Mutations at a nanobody's interface with an Inovirus Gp2 family protein

The starting design is a 126-residue nanobody that holds its target, an Inovirus Gp2 family protein from Enterobacteriaceae, mainly through CDR3. All structures and outcomes here come from calculation, and none is an experimental measurement. Residues are numbered sequentially along each chain, without an antibody numbering scheme.

Target sequence: MTHCHPTSTDAHLTGGDSLRKVLQQATDQYPRLVAFQLILPAVTQDTVLHFHDVVYQQVSGLAATRQLSGRPVPPTVLRWIWASPPGQTGRMLLLLNQDTFCHPRYDRPPDRCFETMKTLLRDAVSTLNDVRHHQPPEITVFRVDRTSPAQADAQYSRLRECALSLAPAATARSERISP

Starting nanobody: QVQLQESGGGLVAAGGSLRLSCAASGNISSINIMGWYRQAPGKERELVASIFSRGSTNYADSVKGRFTISRDNAKNTVYLAMASLKPEDTAVYYCAAQALSGGIFIIDPFGPYDYWGQGTQVTVSS

A model of the two together, with the target as the first chain:
Amino acid sequence: MTHCHPTSTDAHLTGGDSLRKVLQQATDQYPRLVAFQLILPAVTQDTVLHFHDVVYQQVSGLAATRQLSGRPVPPTVLRWIWASPPGQTGRMLLLLNQDTFCHPRYDRPPDRCFETMKTLLRDAVSTLNDVRHHQPPEITVFRVDRTSPAQADAQYSRLRECALSLAPAATARSERISP
Amino acid sequence: QVQLQESGGGLVAAGGSLRLSCAASGNISSINIMGWYRQAPGKERELVASIFSRGSTNYADSVKGRFTISRDNAKNTVYLAMASLKPEDTAVYYCAAQALSGGIFIIDPFGPYDYWGQGTQVTVSS
């Protein structure tokens, strides 16, 4: 499902409605959603594109290895929300299908999978020229597990608060009322 | 800062082919994903195809195997080659782009998108 019209204020700015739509799309697509928040030093657009490609390659490699071992490896889309004001600390949220790298039948408890993913992400950060000489980033994990309905609402609320905290300027600007 | 201009729409018989073009201008280095959407009368706008700046593509199931999205970086142009057209492909087709600009941006092939063209009509007759 796609929202078809940008707001009249500034077509290249991302509003709070857009962040909510990304969260809704991701949670609707995957029974178990996982998100990783990274806090990074200031980075350039080229660094963001490079980081995206490296992570995509590494996730694809992990998925291929797991498939060769006979595990179910459902596909994932990598979805990113990036808050990187010029010259300031960047924060980003990566959302993906938990089951691609941490399947509930074969990978218990999920903490080990999450540590594997954190290592993968830290390795990807180490390839970036902008941040090569910095300490490894802190990485915070969020889950939304719709197969556990008693917990899913609270899990979604925590993820939503994190995502909206990345874009206080977009939230404060309030777009015109739209469906 | 990004302007998108579609061309190539028109009337075509069922089974025919068309090629849509979307030329991007302005701050094009910031564009990460470009895509084609369509909206038929009375229906919601839907993603048809998208292409990342580095070349990977996504397609709606309804067009897979019949439509091909491609990108010419030298011309800053994205194409949608449409083959085996059906009457249900009749719609206004919109070009859209996601940009890596400002303090907040999204990288998500399913949207939302920051920039939109004005649309080009494709009509497939029986």

CDR3 runs alongside a target strand, with binder G103, F105 and I107 making backbone hydrogen bonds to target S84, W82 and W80. Its side chains reach the surrounding helices: binder L100 meets target Q45 and L49, F105 meets V48, and I106 meets S18, L19 and V22. Binder D108 forms a salt bridge with target R79. From CDR2, binder F52 rests against target H52 and binder R54 pairs with target D53. Each round is compared with the parent sequence, the best design up to that point.

Round 1 tries F110I in CDR3, which is predicted to bind far more weakly. Binder F110 lies against target V77, whereas the isoleucine variant cannot be placed reliably on the target at all. A flat aromatic ring may suit this spot better than a shorter side chain that branches next to the backbone.

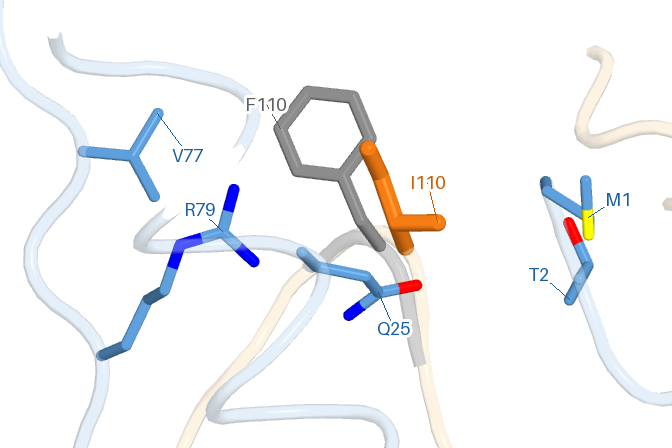
F110I laid onto the parent's pose near target Q25, V77 and R79, with the old side chain gray, the new one orange and target residues blue. In every panel, a dashed line is a polar contact in that particular model; only those that persist from model to model count as bonds in the text.

In round 2, S30L in CDR1 leaves predicted binding about the same. The serine only grazes target Q45, and the leucine finds no lasting partner. Extra hydrophobic surface probably offers little when there is nothing to bury it against. The parent sequence stays.

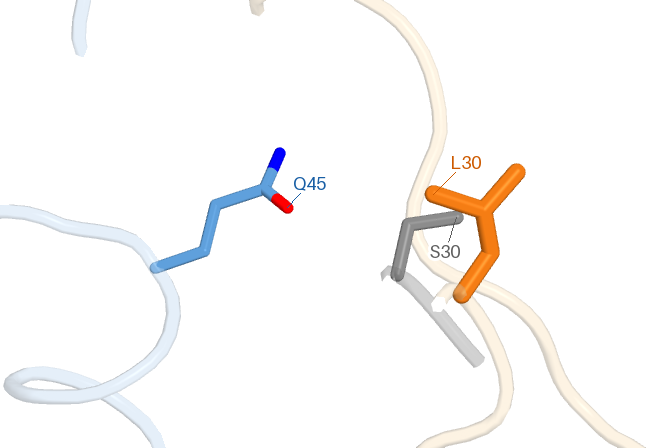
S30L beside target Q45.

Round 3 makes P112A in CDR3, and the calculation disfavors it. The proline sits against target S18, a contact alanine does not keep, and the backbone hydrogen bond from neighboring binder G111 to target Q25 also disappears. Proline restricts the backbone, so it may be shaping this stretch of the loop as well as touching the helix.

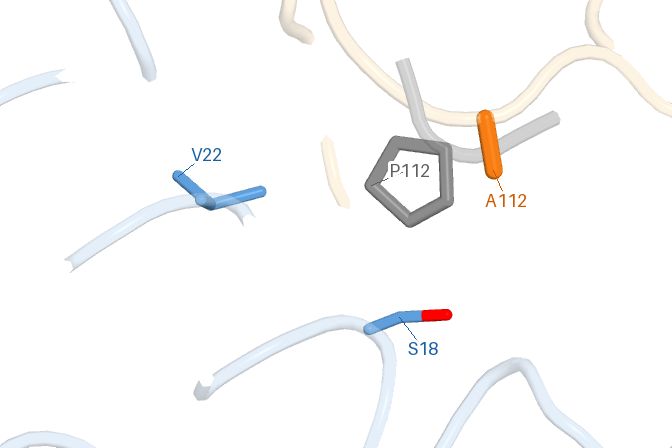
P112A with target S18 and V22.

F52L, the CDR2 mutation of round 4, is predicted to bind more tightly. Phenylalanine presses against target H52, while leucine only brushes it. The contacts do not explain the gain, though a bulky ring may be an awkward fit here. F52L enters the parent sequence.

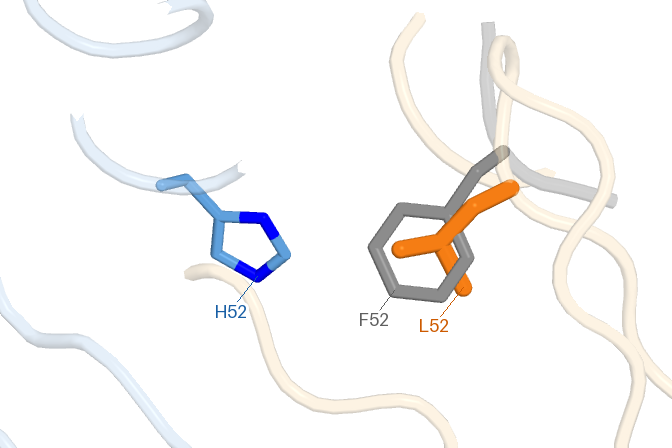
F52L next to target H52.

Round 5 combines N32I+L100F and is favored by the calculation. In CDR1, isoleucine settles against target L49, which asparagine scarcely reached, giving that leucine a nonpolar partner. In CDR3, the contacts of position 100 move from target Q45 and L49 to T44, Q45 and V48, so the ring covers the start of the helix. Elsewhere, binder F110 gains contact with target R79, and binder D108 loses a hydrogen bond to target Q25. Better coverage of the helix is a plausible cause, but this round cannot divide the credit. Both mutations are carried forward.

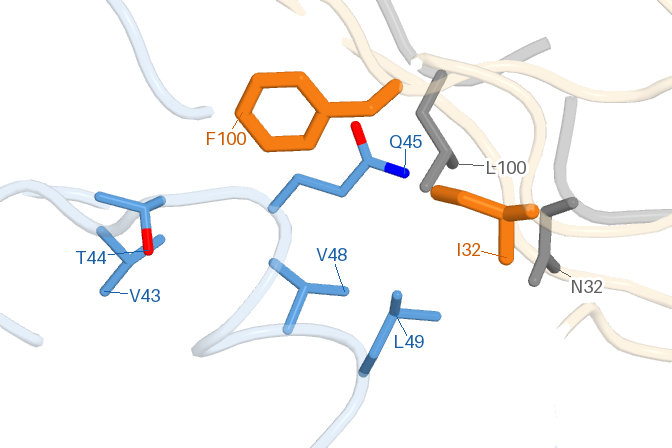
N32I+L100F with target T44, Q45, V48 and L49.

Round 6, I33M+F100L, is predicted to weaken binding. Neither isoleucine nor methionine at CDR1 position 33 keeps a regular contact with the target. Leucine at 100 retains target Q45 but gives up T44 and V48, while binder P112 picks up target L13. The lost ring is the more visible explanation, although an indirect effect of methionine remains possible.

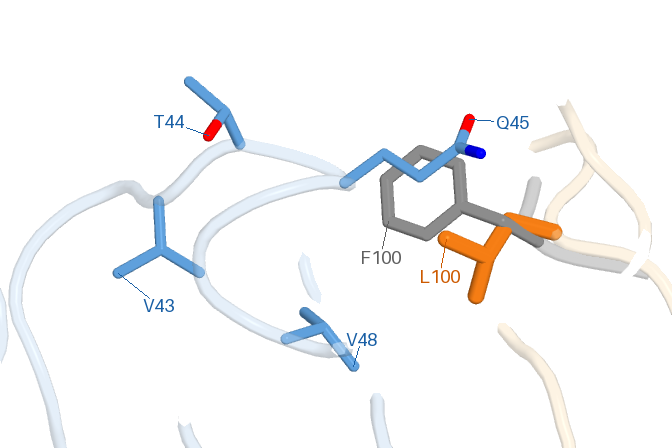
F100L with target V43, T44, Q45 and V48.

For round 7, three CDR3 side chains shrink in F100L+I104V+I106V, and the variant is predicted to bind worse. Leucine at 100 again reaches only target Q45. Valine at 104 keeps target A83 but trades L166 and A170 for A167, and valine at 106 keeps S18 and V22. New contacts from binder D108 to target V22 and binder P112 to target K21 evidently do not compensate. Smaller side chains may fill the interface less completely, but no single mutation can be blamed.

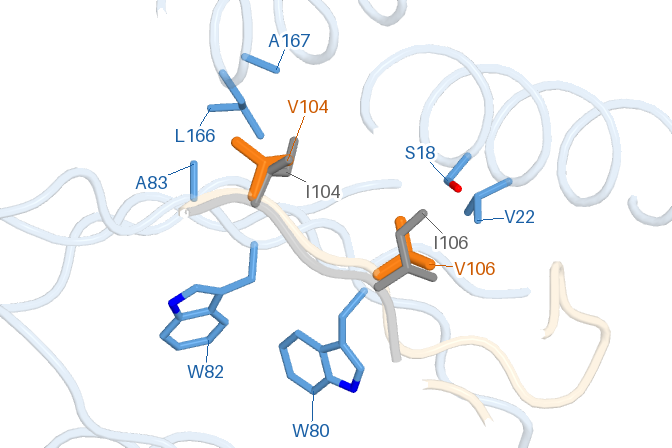
I104V+I106V among target S18, V22, A83, L166 and A167.

Round 8 tests I28T in CDR1, with essentially no change in predicted binding. Neither residue engages the target consistently, which fits the indifference to a more polar side chain. Binder P112 gains a contact with target K21, to no evident benefit, and the parent sequence is unchanged.

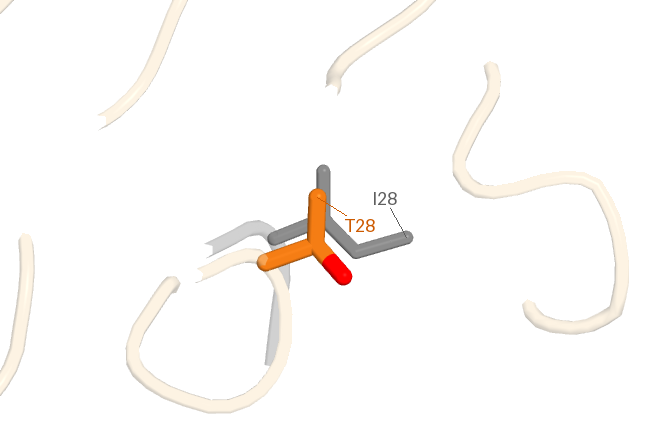
I28T, with no target residue close enough to draw.

The round 9 combination, I104V+F105N+F110L, is computed to be unfavorable. Valine at 104 exchanges target A83 and A170 for L19 and A167 while keeping L166. Asparagine at 105 preserves the backbone hydrogen bond and contact with target W82 but no longer reaches V48. Leucine at 110 holds target V77 and loses R79. Binder F100 shifts away from target T44 toward L49 and W82, and the backbone bond between binder G103 and target S84 is lost. The strand pairing partly survives, but removing two aromatic rings probably leaves it less well supported.

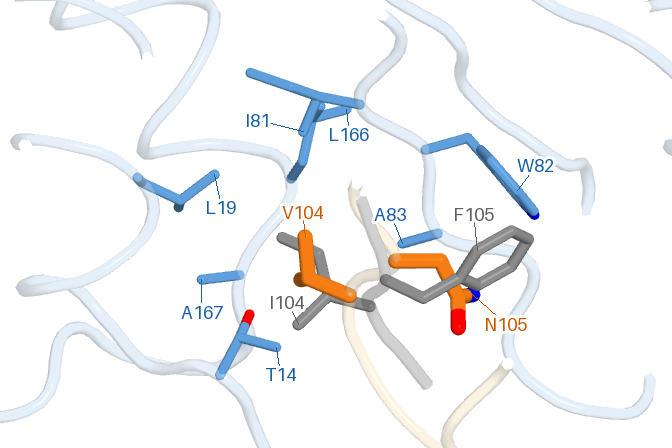
I104V+F105N with target L19, W82, A83, L166 and A167.

Round 10 introduces S29T+F100L+P112L, which is predicted to bind much more weakly. In the parent, binder S29 in CDR1 makes a backbone hydrogen bond to target Q45, whereas threonine only skims that residue. Leucine at 100 loses target T44 and V48, and leucine at 112 meets L13 in place of S18. The nanobody shifts on the target, gaining a backbone hydrogen bond from binder T57 to target Y56 and losing the contact of binder F110 with target R79. Disturbing several supports at once may account for the movement.

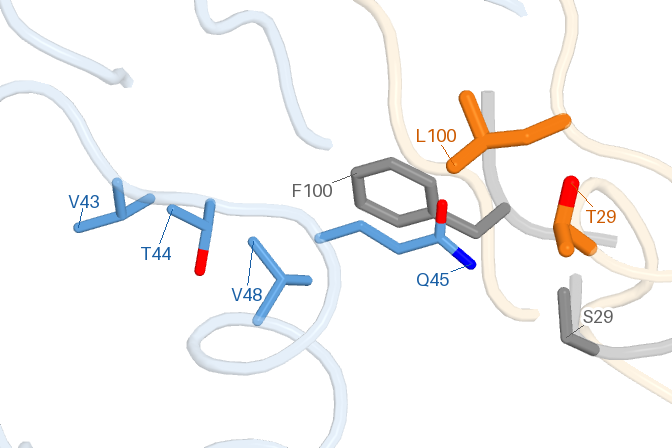
S29T+F100L near target T44, Q45 and V48.

In round 11, I28T+I33L+L52K is predicted to strengthen binding. CDR1 positions 28 and 33 stay clear of the target before and after. Leucine at 52, which in this parent lies against target H52, gives way to a lysine that lightly touches H52 and W80, with no salt bridge seen. Binder I106 gains contact with target T14. These small differences do not clearly explain the result. I28T alone was neutral, which points toward the other two mutations without separating them. All three join the parent sequence.

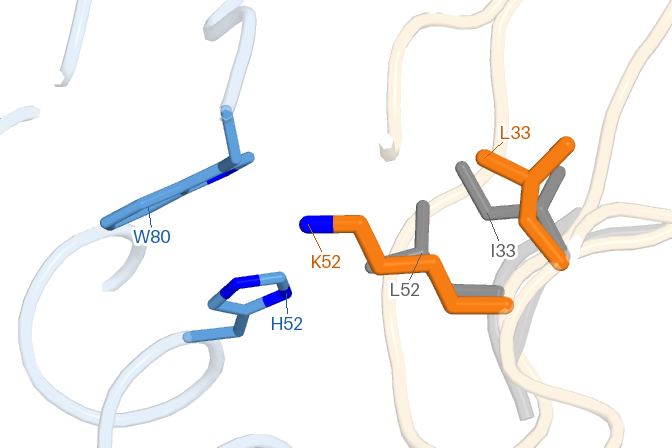
I33L+L52K with target H52 and W80.

Round 12 makes D108W in CDR3, and the calculation strongly disfavors it. The aspartate lies against target R79 and forms a salt bridge with it, while the tryptophan variant has no dependable binding position. The mutation both removes the complementary charge and adds a large ring, and either could be responsible.

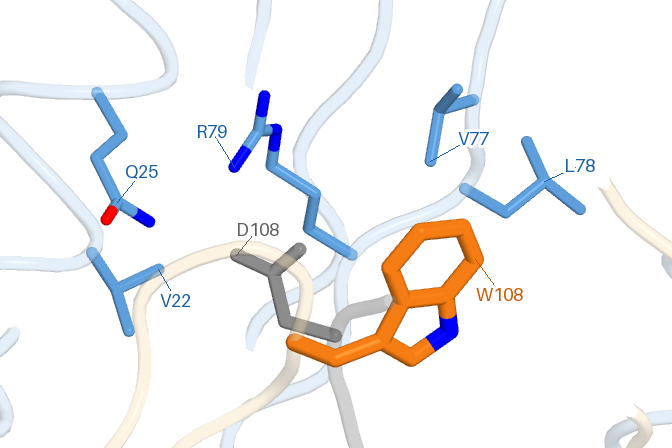
D108W laid onto the parent's pose near target V22, Q25, V77 and R79.

I104K+F105K+I106Y, tried in round 13, is predicted to bind far worse. In the parent, binder I104 touches target T14, A83, L166 and A167 and makes a backbone hydrogen bond to T14. Binder F105 meets target V48 and W82, and binder I106 meets target T14, S18, L19 and V22. The variant yields no trustworthy arrangement of the complex. Lysines are probably costly to bury on this largely nonpolar surface, and tyrosine may crowd the helix.

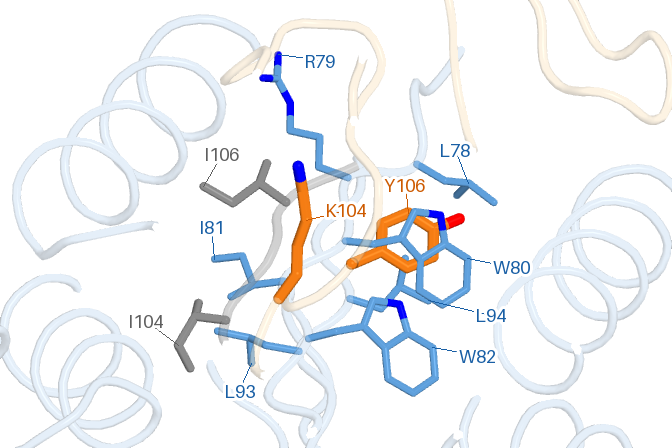
I104K+I106Y laid onto the parent's pose beside target W80, I81 and W82.

Round 14 brings together S53Y+F105L+G111T and is computed to be highly unfavorable. In the parent, binder S53 in CDR2 just reaches target L49, binder G111 lies lightly against target V22 and Q25, and binder F105 contacts target V48 and W82. The variant's placement is too uncertain to assign new contacts. Enlarging two small residues, restricting the backbone at the glycine and removing the ring could each contribute.

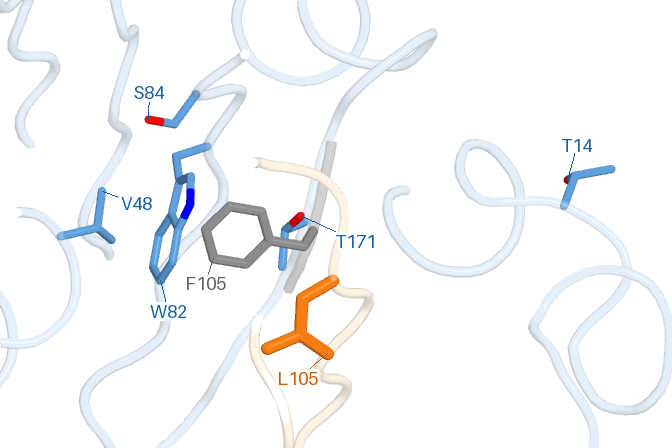
F105L with target V48, W82 and S84.

Round 15 tests F100L alone, and it is predicted to weaken binding greatly. Leucine touches target Q45 and L49 but loses T44 and V48, and binder I104 and I106 both lose contact with target T14. Binder Y94 and P112 pick up target C4 and L13 without making up the difference. This isolates the value of phenylalanine in the current parent, and suggests that its removal also contributed in rounds 6, 7 and 10.

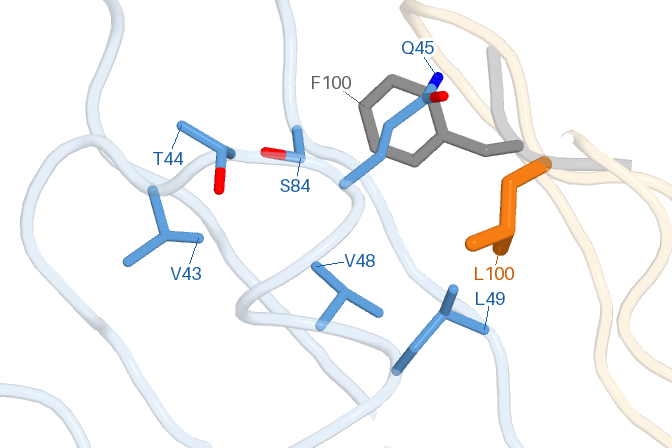
F100L with target T44, Q45, V48 and L49.

With S30Y+I31L+R54E in round 16, the nanobody is predicted to bind much worse. In CDR1, tyrosine at 30 makes fuller contact with target Q45 than serine did, while leucine at 31 loses isoleucine's slight touch on it. In CDR2, arginine at 54 lies against target L49 and D53, and glutamate puts a negative charge close to that aspartate. The nanobody shifts, losing the backbone bond from binder S29 to target Q45 and the contacts of binder F100 with target T44 and binder I104 with target T14. Charge repulsion is a likely contributor, though it is not tested alone.

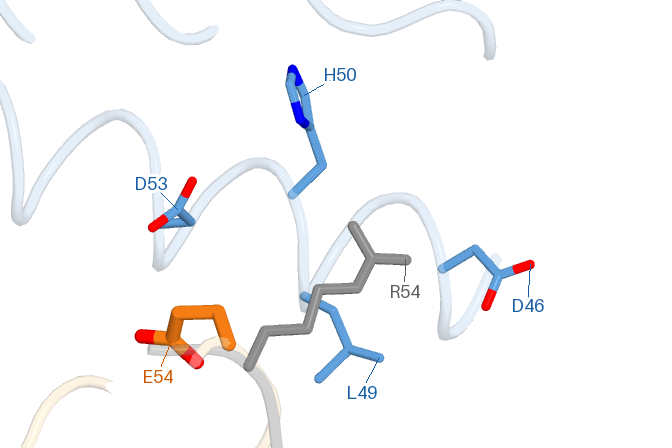
R54E near target D46, L49, H50 and D53.

The best design overall is the round 11 variant, which differs from the start by I28T+N32I+I33L+F52K+L100F. It is predicted to bind far more tightly than the starting design, and its interface is modelled with confidence.

Final nanobody: QVQLQESGGGLVAAGGSLRLSCAASGNTSSIILMGWYRQAPGKERELVASIKSRGSTNYADSVKGRFTISRDNAKNTVYLAMASLKPEDTAVYYCAAQAFSGGIFIIDPFGPYDYWGQGTQVTVSS

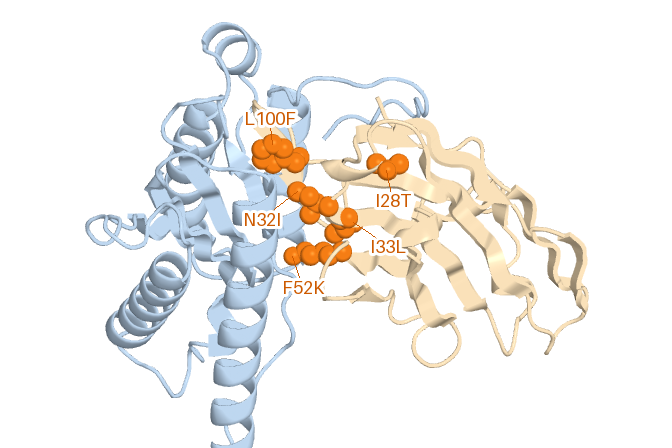
The final complex, with the target pale blue, the binder pale orange and the side chains that differ from the start as orange spheres.

The predictions favor a CDR3 that pairs its backbone with target W80, W82 and S84 and surrounds that pairing with nonpolar side chains. Single mutations give the clearest support for four binder residues: phenylalanine at 100 over target T44, Q45 and V48, aspartate at 108 against R79, phenylalanine at 110 by V77 and R79, and proline at 112 against S18. Combined mutations also suggest keeping binder I104, F105 and I106 on their hydrophobic patches, binder I32 against target L49, and binder R54 near target D53. Binder I107 and P109 contribute contacts but remain untested.

At binder position 52, leucine is favored over phenylalanine, and lysine is present in the best design, while positions 28 and 30 tolerate the single mutations tried. The calculations argue against replacing the CDR3 aromatic rings with smaller side chains, putting lysines into its hydrophobic stretch, exchanging the salt-bridging aspartate for a bulky ring, or bringing a negative charge up to target D53.